Student: The target is an archaeal (2Fe-2S)-binding protein, or possibly one domain of it: MAKVYIINDDKWVDVPDGENLGKLDGQSSILFACHEGVCGSCLSHIVEGKENLEEPSDYEKQMLEMMGASEDQRLLCITKIKGGEVKVKQ

The starting design is a nanobody: EVQLVESGGGLVQAGGSLRLFCAASGFTVSDYTMAWLRQAPGKRREWVALIESDGTIYYADSVKDRFTISRDNAKNTVSLQMNSLKPEDTAIYFCARFSPDEEILWGQGTQVTVSS

Modelled complex:
């Protein structure tokens, strides 16, 4: 099981290895809406454990660029965690 | 040879309404997430409204309760009803098709200008 630390809530959430972090919807204060990377509601900072995430697809890269996202930001609804631990902040 | 063509833009006074249309060819709109985005001068393109293949709809907070996205599957079109327009809504409005597995398809854009 991978673990995601939600800095906003000061808590850990377990997710299956390889799981899409859109699974966090309803389990934390992190905002989700479209789950397709279009609306930007799930845009979050990766504070720690970036290496435990799959690299962004060409699609996610395009969406991040359009939004003007920082190098440490990802669209969680279309981000997969490989395993291990990741710390995120919204 | 997929294509999106927007229409319905124009000049309107603040408080007025406009309806934008997006005609799709080469694919079926109900198979994709379709969205309206806008770009004001000197600003990044921002999403406005989207409708998912299953019919789920989302709005940006800035347009919520004023704009309505709709889809006409028989005509293969997506529309944006814009009410209570403000000068801040002035932008080029784009229709787009989104899919993680395919290139994002953009229309040419239609200008909406809201005068005070």
């Amino acid at each position: 099981m991978a673990k995601v630390y939600i800095i906003n809530d000061d808590k850990w959430v377990d997710v299956p290895d390889g799981e899409n972090l859109g699974k966090l919807d309803g389990q934390s204060s992190i905002l989700f809406a479209c789950h397709e990377g279009v609306c930007g509601s799930c845009l979050s900072h990766i504070v720690e454990g970036k290496e435990n995430l799959e690299e962004p697809s060409d699609y996610e890269k395009q969406m991040l660029e359009m939004m003007g996202a920082s190098e440490d930001q990802r669209l969680l609804c279309i981000t997969k965690i490989k395993g291990g631990e990741v710390k995120v902040k919204q | 040879e997929v294509q999106l063509v927007e229409s319905g833009g124009g000049l309107v006074q603040a408080g007025g309404s406009l309806r934008l249309f997006c005609a799709a060819s080469g694919f079926t709109v109900s198979d994709y997430t379709m969205a309206w985005l806008r770009q004001a001068p000197g600003k990044r393109r921002e999403w406005v409204a989207l409708i998912e293949s299953d019919g789920t709809i989302y709005y940006a907070d800035s347009v919520k309760d004023r704009f309505t996205i709709s889809r006409d599957n028989a005509k293969n079109t997506v529309s944006l009803q814009m009410n209570s327009l403000k000068p801040e809504d002035t932008a080029i409005y784009f229709c787009a098709r989104f899919s993680p597995d395919e290139e994002i398809l953009w229309g040419q854009g239609t200008q909406v200008t809201v005068s005070s």

How does it sit on the target?

Tutor: All structures here, and all verdicts on whether a mutation strengthens, weakens or maintains binding, come from computation rather than measurement. Numbering runs sequentially along each chain, without an antibody scheme.

The binder's CDR1 and CDR2 meet a target loop. Binder T33 hydrogen-bonds to target E36, with binder E52 close by, while binder L50 and Y58 cover target A33, C34 and V38. In CDR3, F98, P100 and I104 gather around Y59 on a target helix. The framework joins in too: its W47 hydrogen-bonds to the backbone of target C39, its L37 and W106 lie against target M66, and its R44 meets target G68.

Student: What does the binder mutation I104N do?

Tutor: It ranks worse than the starting design. This CDR3 isoleucine rests against target Y59, and with asparagine no reliable binding arrangement emerges. A polar amide is probably a poor substitute for hydrocarbon beside that aromatic ring.

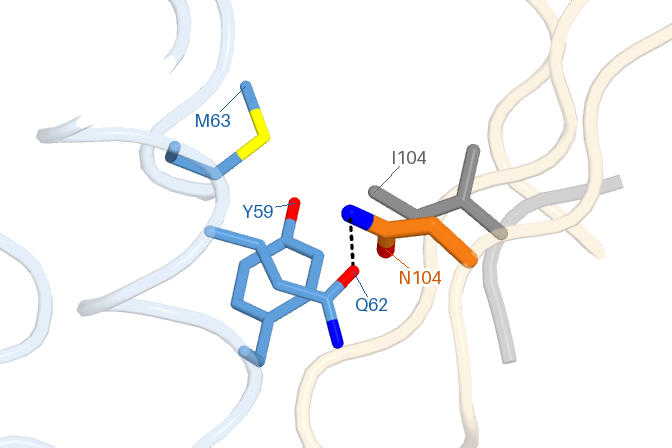
Binder mutation I104N with target Y59, Q62 and M63, showing the old side chain in gray, the new one in orange and target residues in blue. The close-ups each come from a single predicted structure, whose polar contacts are dashed; the text counts only contacts that most of the models share.

Student: What about E52K, in CDR2?

Tutor: Predicted affinity rises, and this design becomes the current lead. The glutamate places a negative charge beside the equally negative target E36. Lysine still lies against E36 and adds a hydrogen bond to the backbone of target C34. Either that bond or relief from repulsion could explain the gain.

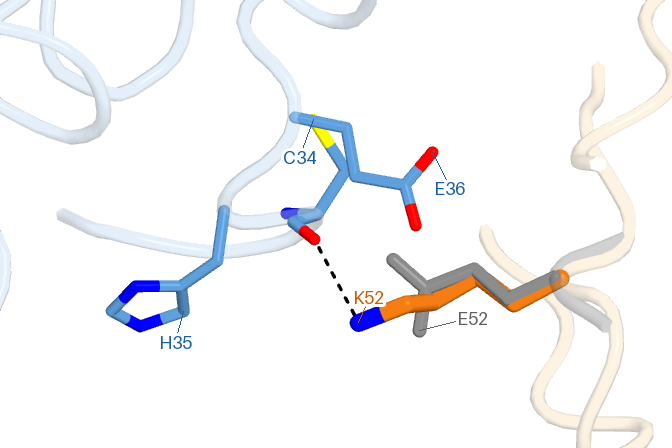
Binder mutation E52K with target C34, H35 and E36.

Student: With K52 in place, how does L50H fare?

Tutor: The modelled interface deteriorates sharply. This CDR2 leucine nestles against target C34 and V38, whereas the histidine design has no convincing placement. A rigid, polar ring likely fits this nonpolar patch badly.

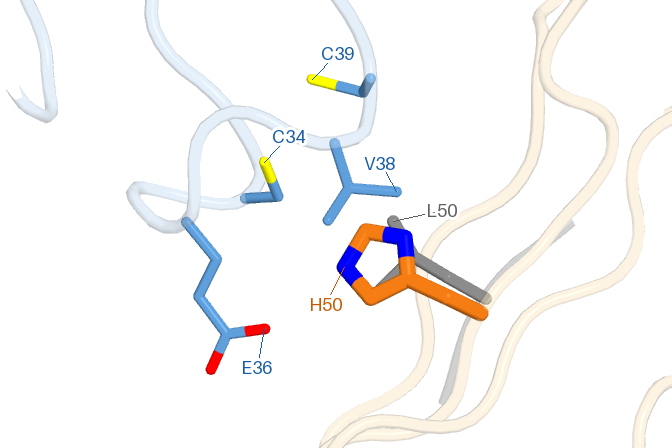
Binder mutation L50H with target C34, E36, V38 and C39.

Student: And Y58G, also in CDR2?

Tutor: It is expected to hurt a great deal. The tyrosine covers target A33 and C34 and hydrogen-bonds to the A33 backbone. Glycine has no side chain for either job, which may be why the predicted complex becomes uncertain.

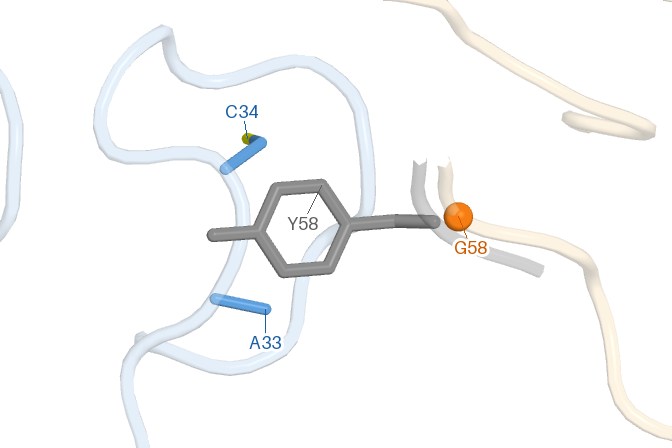
Binder mutation Y58G with target A33 and C34.

Student: Suppose it is Y58R instead?

Tutor: That ranks far worse than the current lead, with no dependable docking. Arginine is long and can donate hydrogen bonds, but a flexible, charged chain apparently cannot replace the aromatic ring against target A33 and C34.

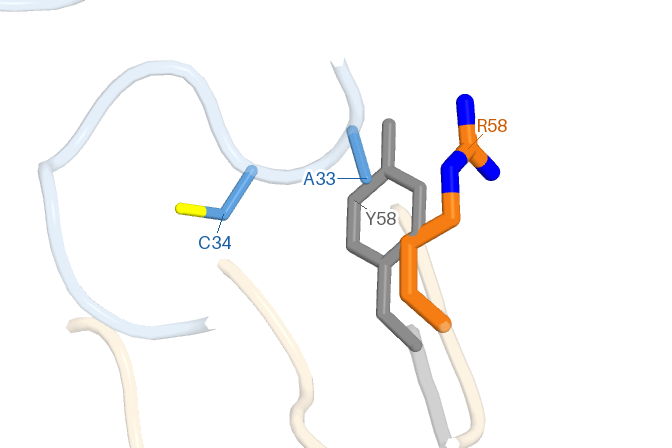
Binder mutation Y58R with target A33 and C34.

Student: What happens with A35L, in CDR1?

Tutor: Predicted affinity falls steeply, and the binder's placement becomes unclear. The alanine has no consistent contact with the target, so lost contacts don't explain this. Perhaps leucine crowds neighboring binder side chains that form the interface.

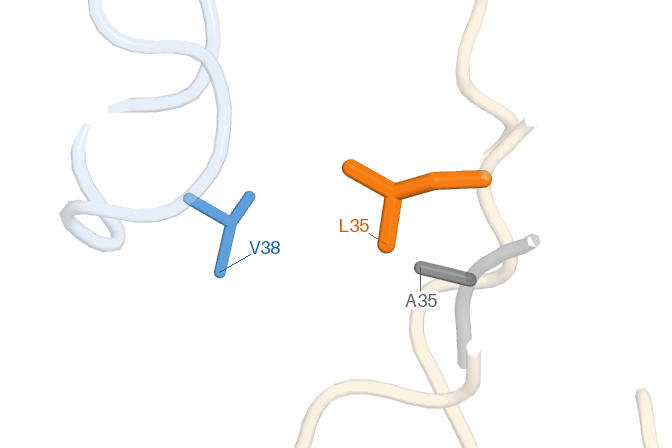
Binder mutation A35L with target V38.

Student: How about I104A?

Tutor: This one is expected to hurt. Alanine gives up the isoleucine's contact with target Y59 and only grazes target Q62 and M63. Binder W47 picks up contact with target V38, evidently without compensating. Taken with I104N, this suggests the position needs both nonpolar character and reach.

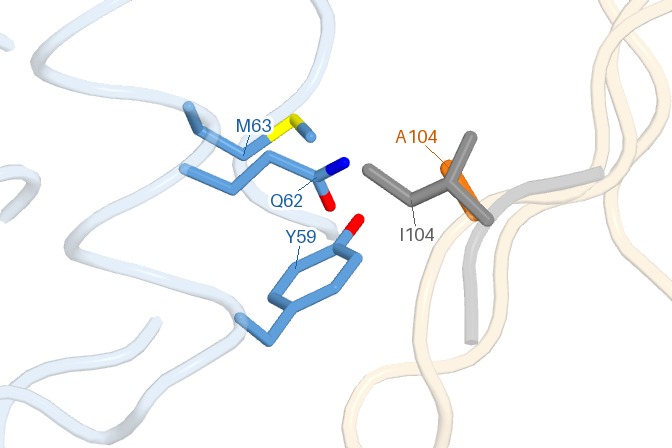
Binder mutation I104A with target Y59, Q62 and M63.

Student: What does Y58T give?

Tutor: A design that ranks much worse. Threonine keeps a hydroxyl but loses the hydrogen bond to target A33, and it merely brushes A33 and C34. Binder W47 also loses its bond to the target C39 backbone. Tyrosine's hydroxyl seems useful because a broad ring holds it out to the target.

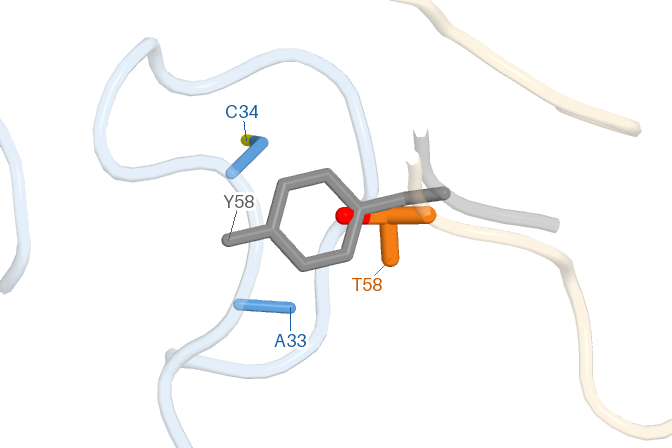
Binder mutation Y58T with target A33 and C34.

Student: And T33N, in the binder's CDR1?

Tutor: The modelled interface deteriorates badly. Threonine both touches target E36 and hydrogen-bonds to it, while asparagine yields no trustworthy complex. An amide can donate hydrogen bonds too, so the geometry of the donor probably matters.

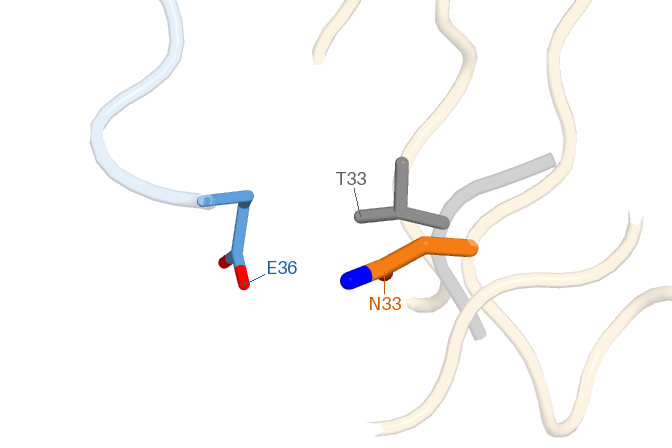
Binder mutation T33N with target E36.

Student: What comes of K52L?

Tutor: Predicted affinity is about unchanged, and the current lead keeps K52. Leucine loses the hydrogen bond to target C34 and only skims C34 and E36, while binder T33 sits less closely against E36. Since a neutral residue does about as well as lysine, the benefit of E52K likely comes mostly from removing the negative charge.

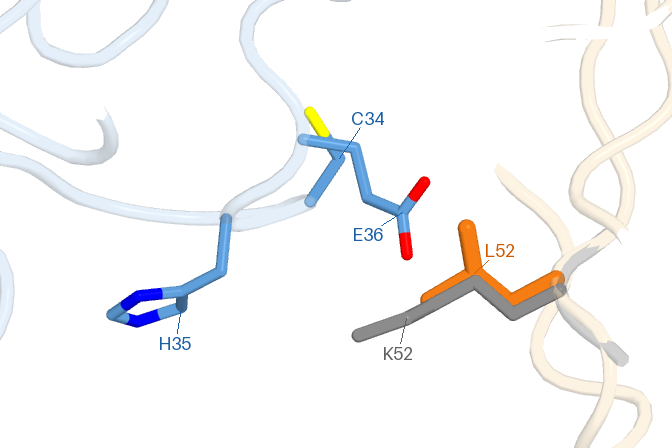
Binder mutation K52L with target C34, H35 and E36.

Student: How does L50D compare with the current lead?

Tutor: It ranks far worse, with no settled binding position. Aspartate would put a charge where leucine meets target C34 and V38, and stripping water from a carboxylate to bury it there is presumably costly.

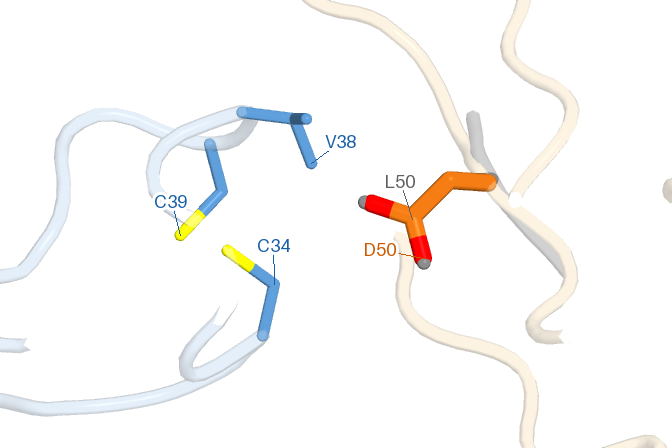
Binder mutation L50D with target C34, V38 and C39.

Student: And L50G?

Tutor: Predicted affinity falls a long way, and the docking is again doubtful. Glycine brings neither charge nor bulk, so simply leaving a gap over target C34 and V38 appears to be damaging.

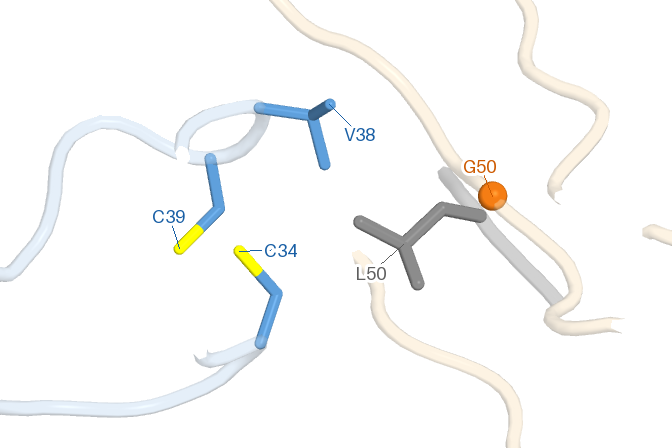
Binder mutation L50G with target C34, V38 and C39.

Student: What about L50S?

Tutor: Serine is expected to hurt severely as well, and gives no clear arrangement. Being short and polar, it probably cannot replace leucine's hydrophobic surface against the target loop.

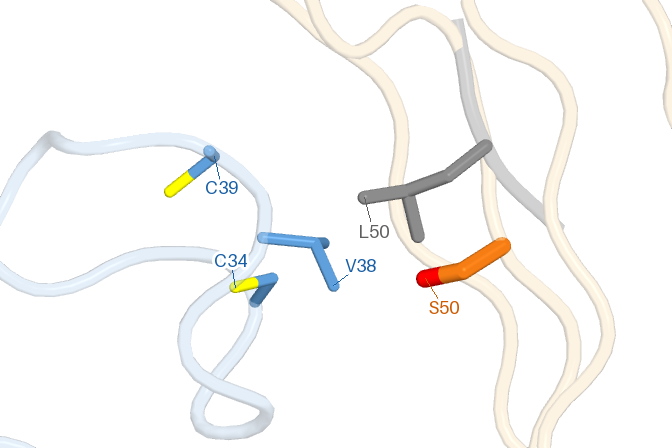
Binder mutation L50S with target C34, V38 and C39.

Student: What is the effect of T33Y?

Tutor: The design ranks much worse and cannot be placed with confidence. Tyrosine has a hydroxyl, but holds it much farther from the backbone than threonine does. Along with T33N, this suggests that target E36 suits a compact donor here.

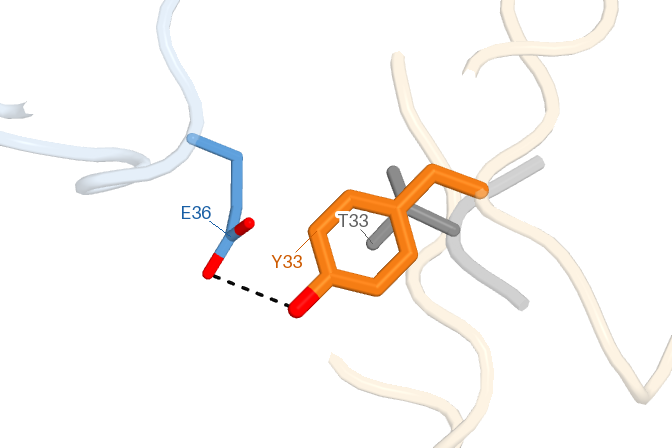
Binder mutation T33Y with target E36.

Student: And L50V?

Tutor: The modelled interface deteriorates heavily, leaving no credible fit. Valine is hydrophobic, but it is shorter than leucine and branches closer to the backbone. Contact with target C34 and V38 therefore seems to depend on length and shape as well as nonpolar chemistry.

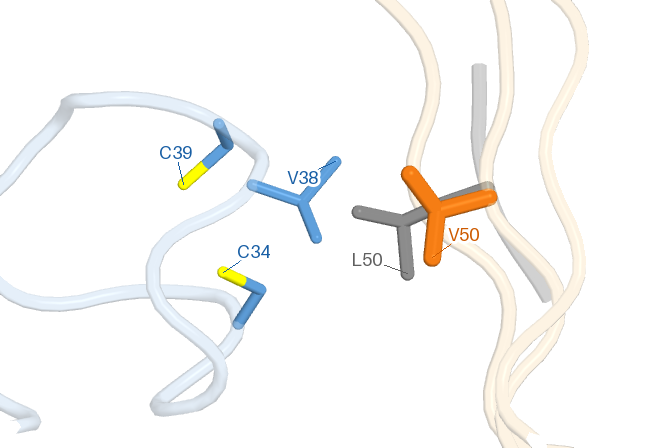
Binder mutation L50V with target C34, V38 and C39.

Student: What does S99V do, in CDR3?

Tutor: It is expected to help, and it joins K52 in the current lead. Serine and valine alike make only glancing contact with target Y59, but their neighbors change. Binder P100 now rests on target E36, and binder D101 hydrogen-bonds to target S57. Valine restricts the backbone more than serine, so it may act indirectly by shaping the loop.

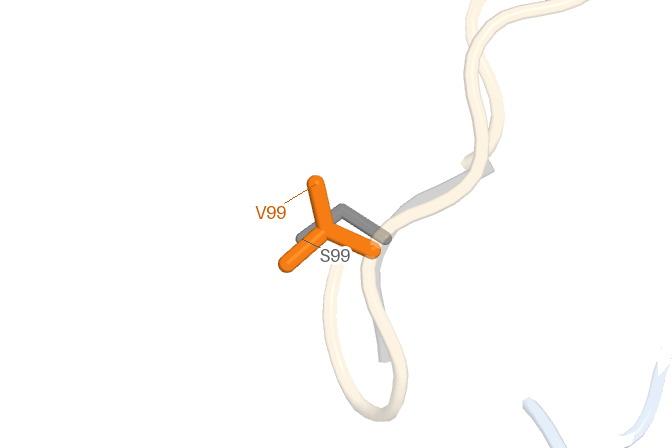
Close-up of binder mutation S99V, with no target residue near enough to be drawn.

Student: And F98L, next door?

Tutor: The modelled interface improves, so this mutation is kept too. Leucine contacts target V38, Y59 and M63, just as phenylalanine does. Around it, binder K52 forms a salt bridge with target E36, binder W47 gains contact with target V38, and binder P100 reaches target I78. Meanwhile, W47 loses its hydrogen bond to the target C39 backbone, and binder W106 leaves target M66. The smaller side chain may let the surfaces settle together differently, although the gain can't be assigned to any particular contact.

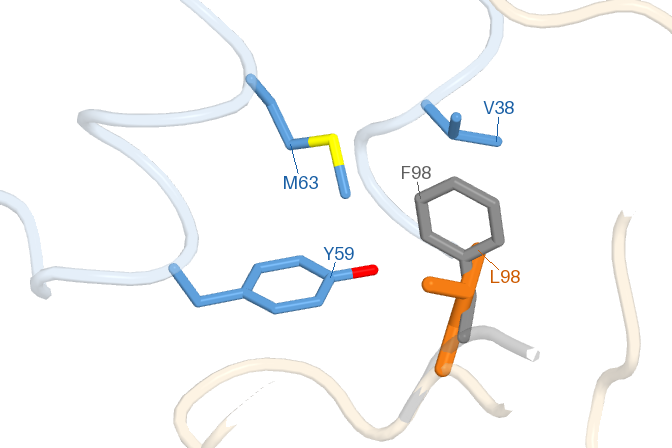
Binder mutation F98L with target V38, Y59 and M63.

Student: Which design comes out best overall?

Tutor: The one combining E52K, S99V and F98L. It ranks far better than the start, and its interface is predicted with confidence. Its sequence is: EVQLVESGGGLVQAGGSLRLFCAASGFTVSDYTMAWLRQAPGKRREWVALIKSDGTIYYADSVKDRFTISRDNAKNTVSLQMNSLKPEDTAIYFCARLVPDEEILWGQGTQVTVSS

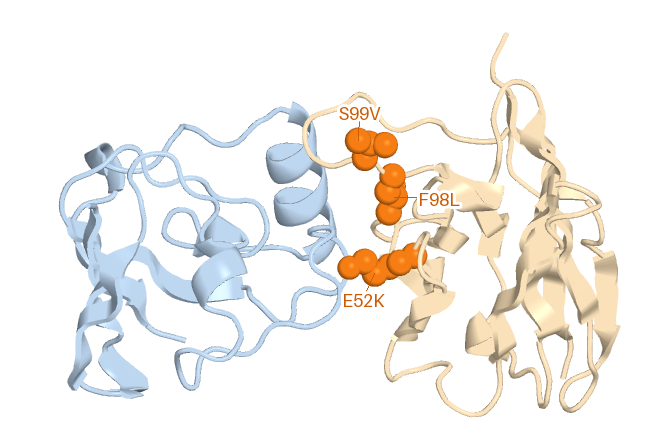
The final complex, with the target in pale blue, the binder in pale orange and side chains that differ from the start as orange spheres.

Student: So what does this target want from a binder?

Tutor: The predictions favor a closely fitted surface over the target loop from A33 to C39. That means leucine at binder position 50 against target C34 and V38, tyrosine at 58 to cover target A33 and bond to its backbone, and a compact threonine at 33 to bond to target E36. At binder position 52, lysine and leucine both look acceptable, though lysine can also pair with E36.

Toward the target helix, they favor nonpolar side chains around Y59, with leucine at binder position 98 and isoleucine at 104. Valine at 99 appears to help binder P100 and D101 engage. Framework L37, R44 and W47 also contact the target in the final model, but no mutation tests their importance.

The predictions argue against a negative charge at binder position 52, extra bulk at 35, a small or polar residue at 104, and replacing L50, Y58 or T33, even with something chemically similar.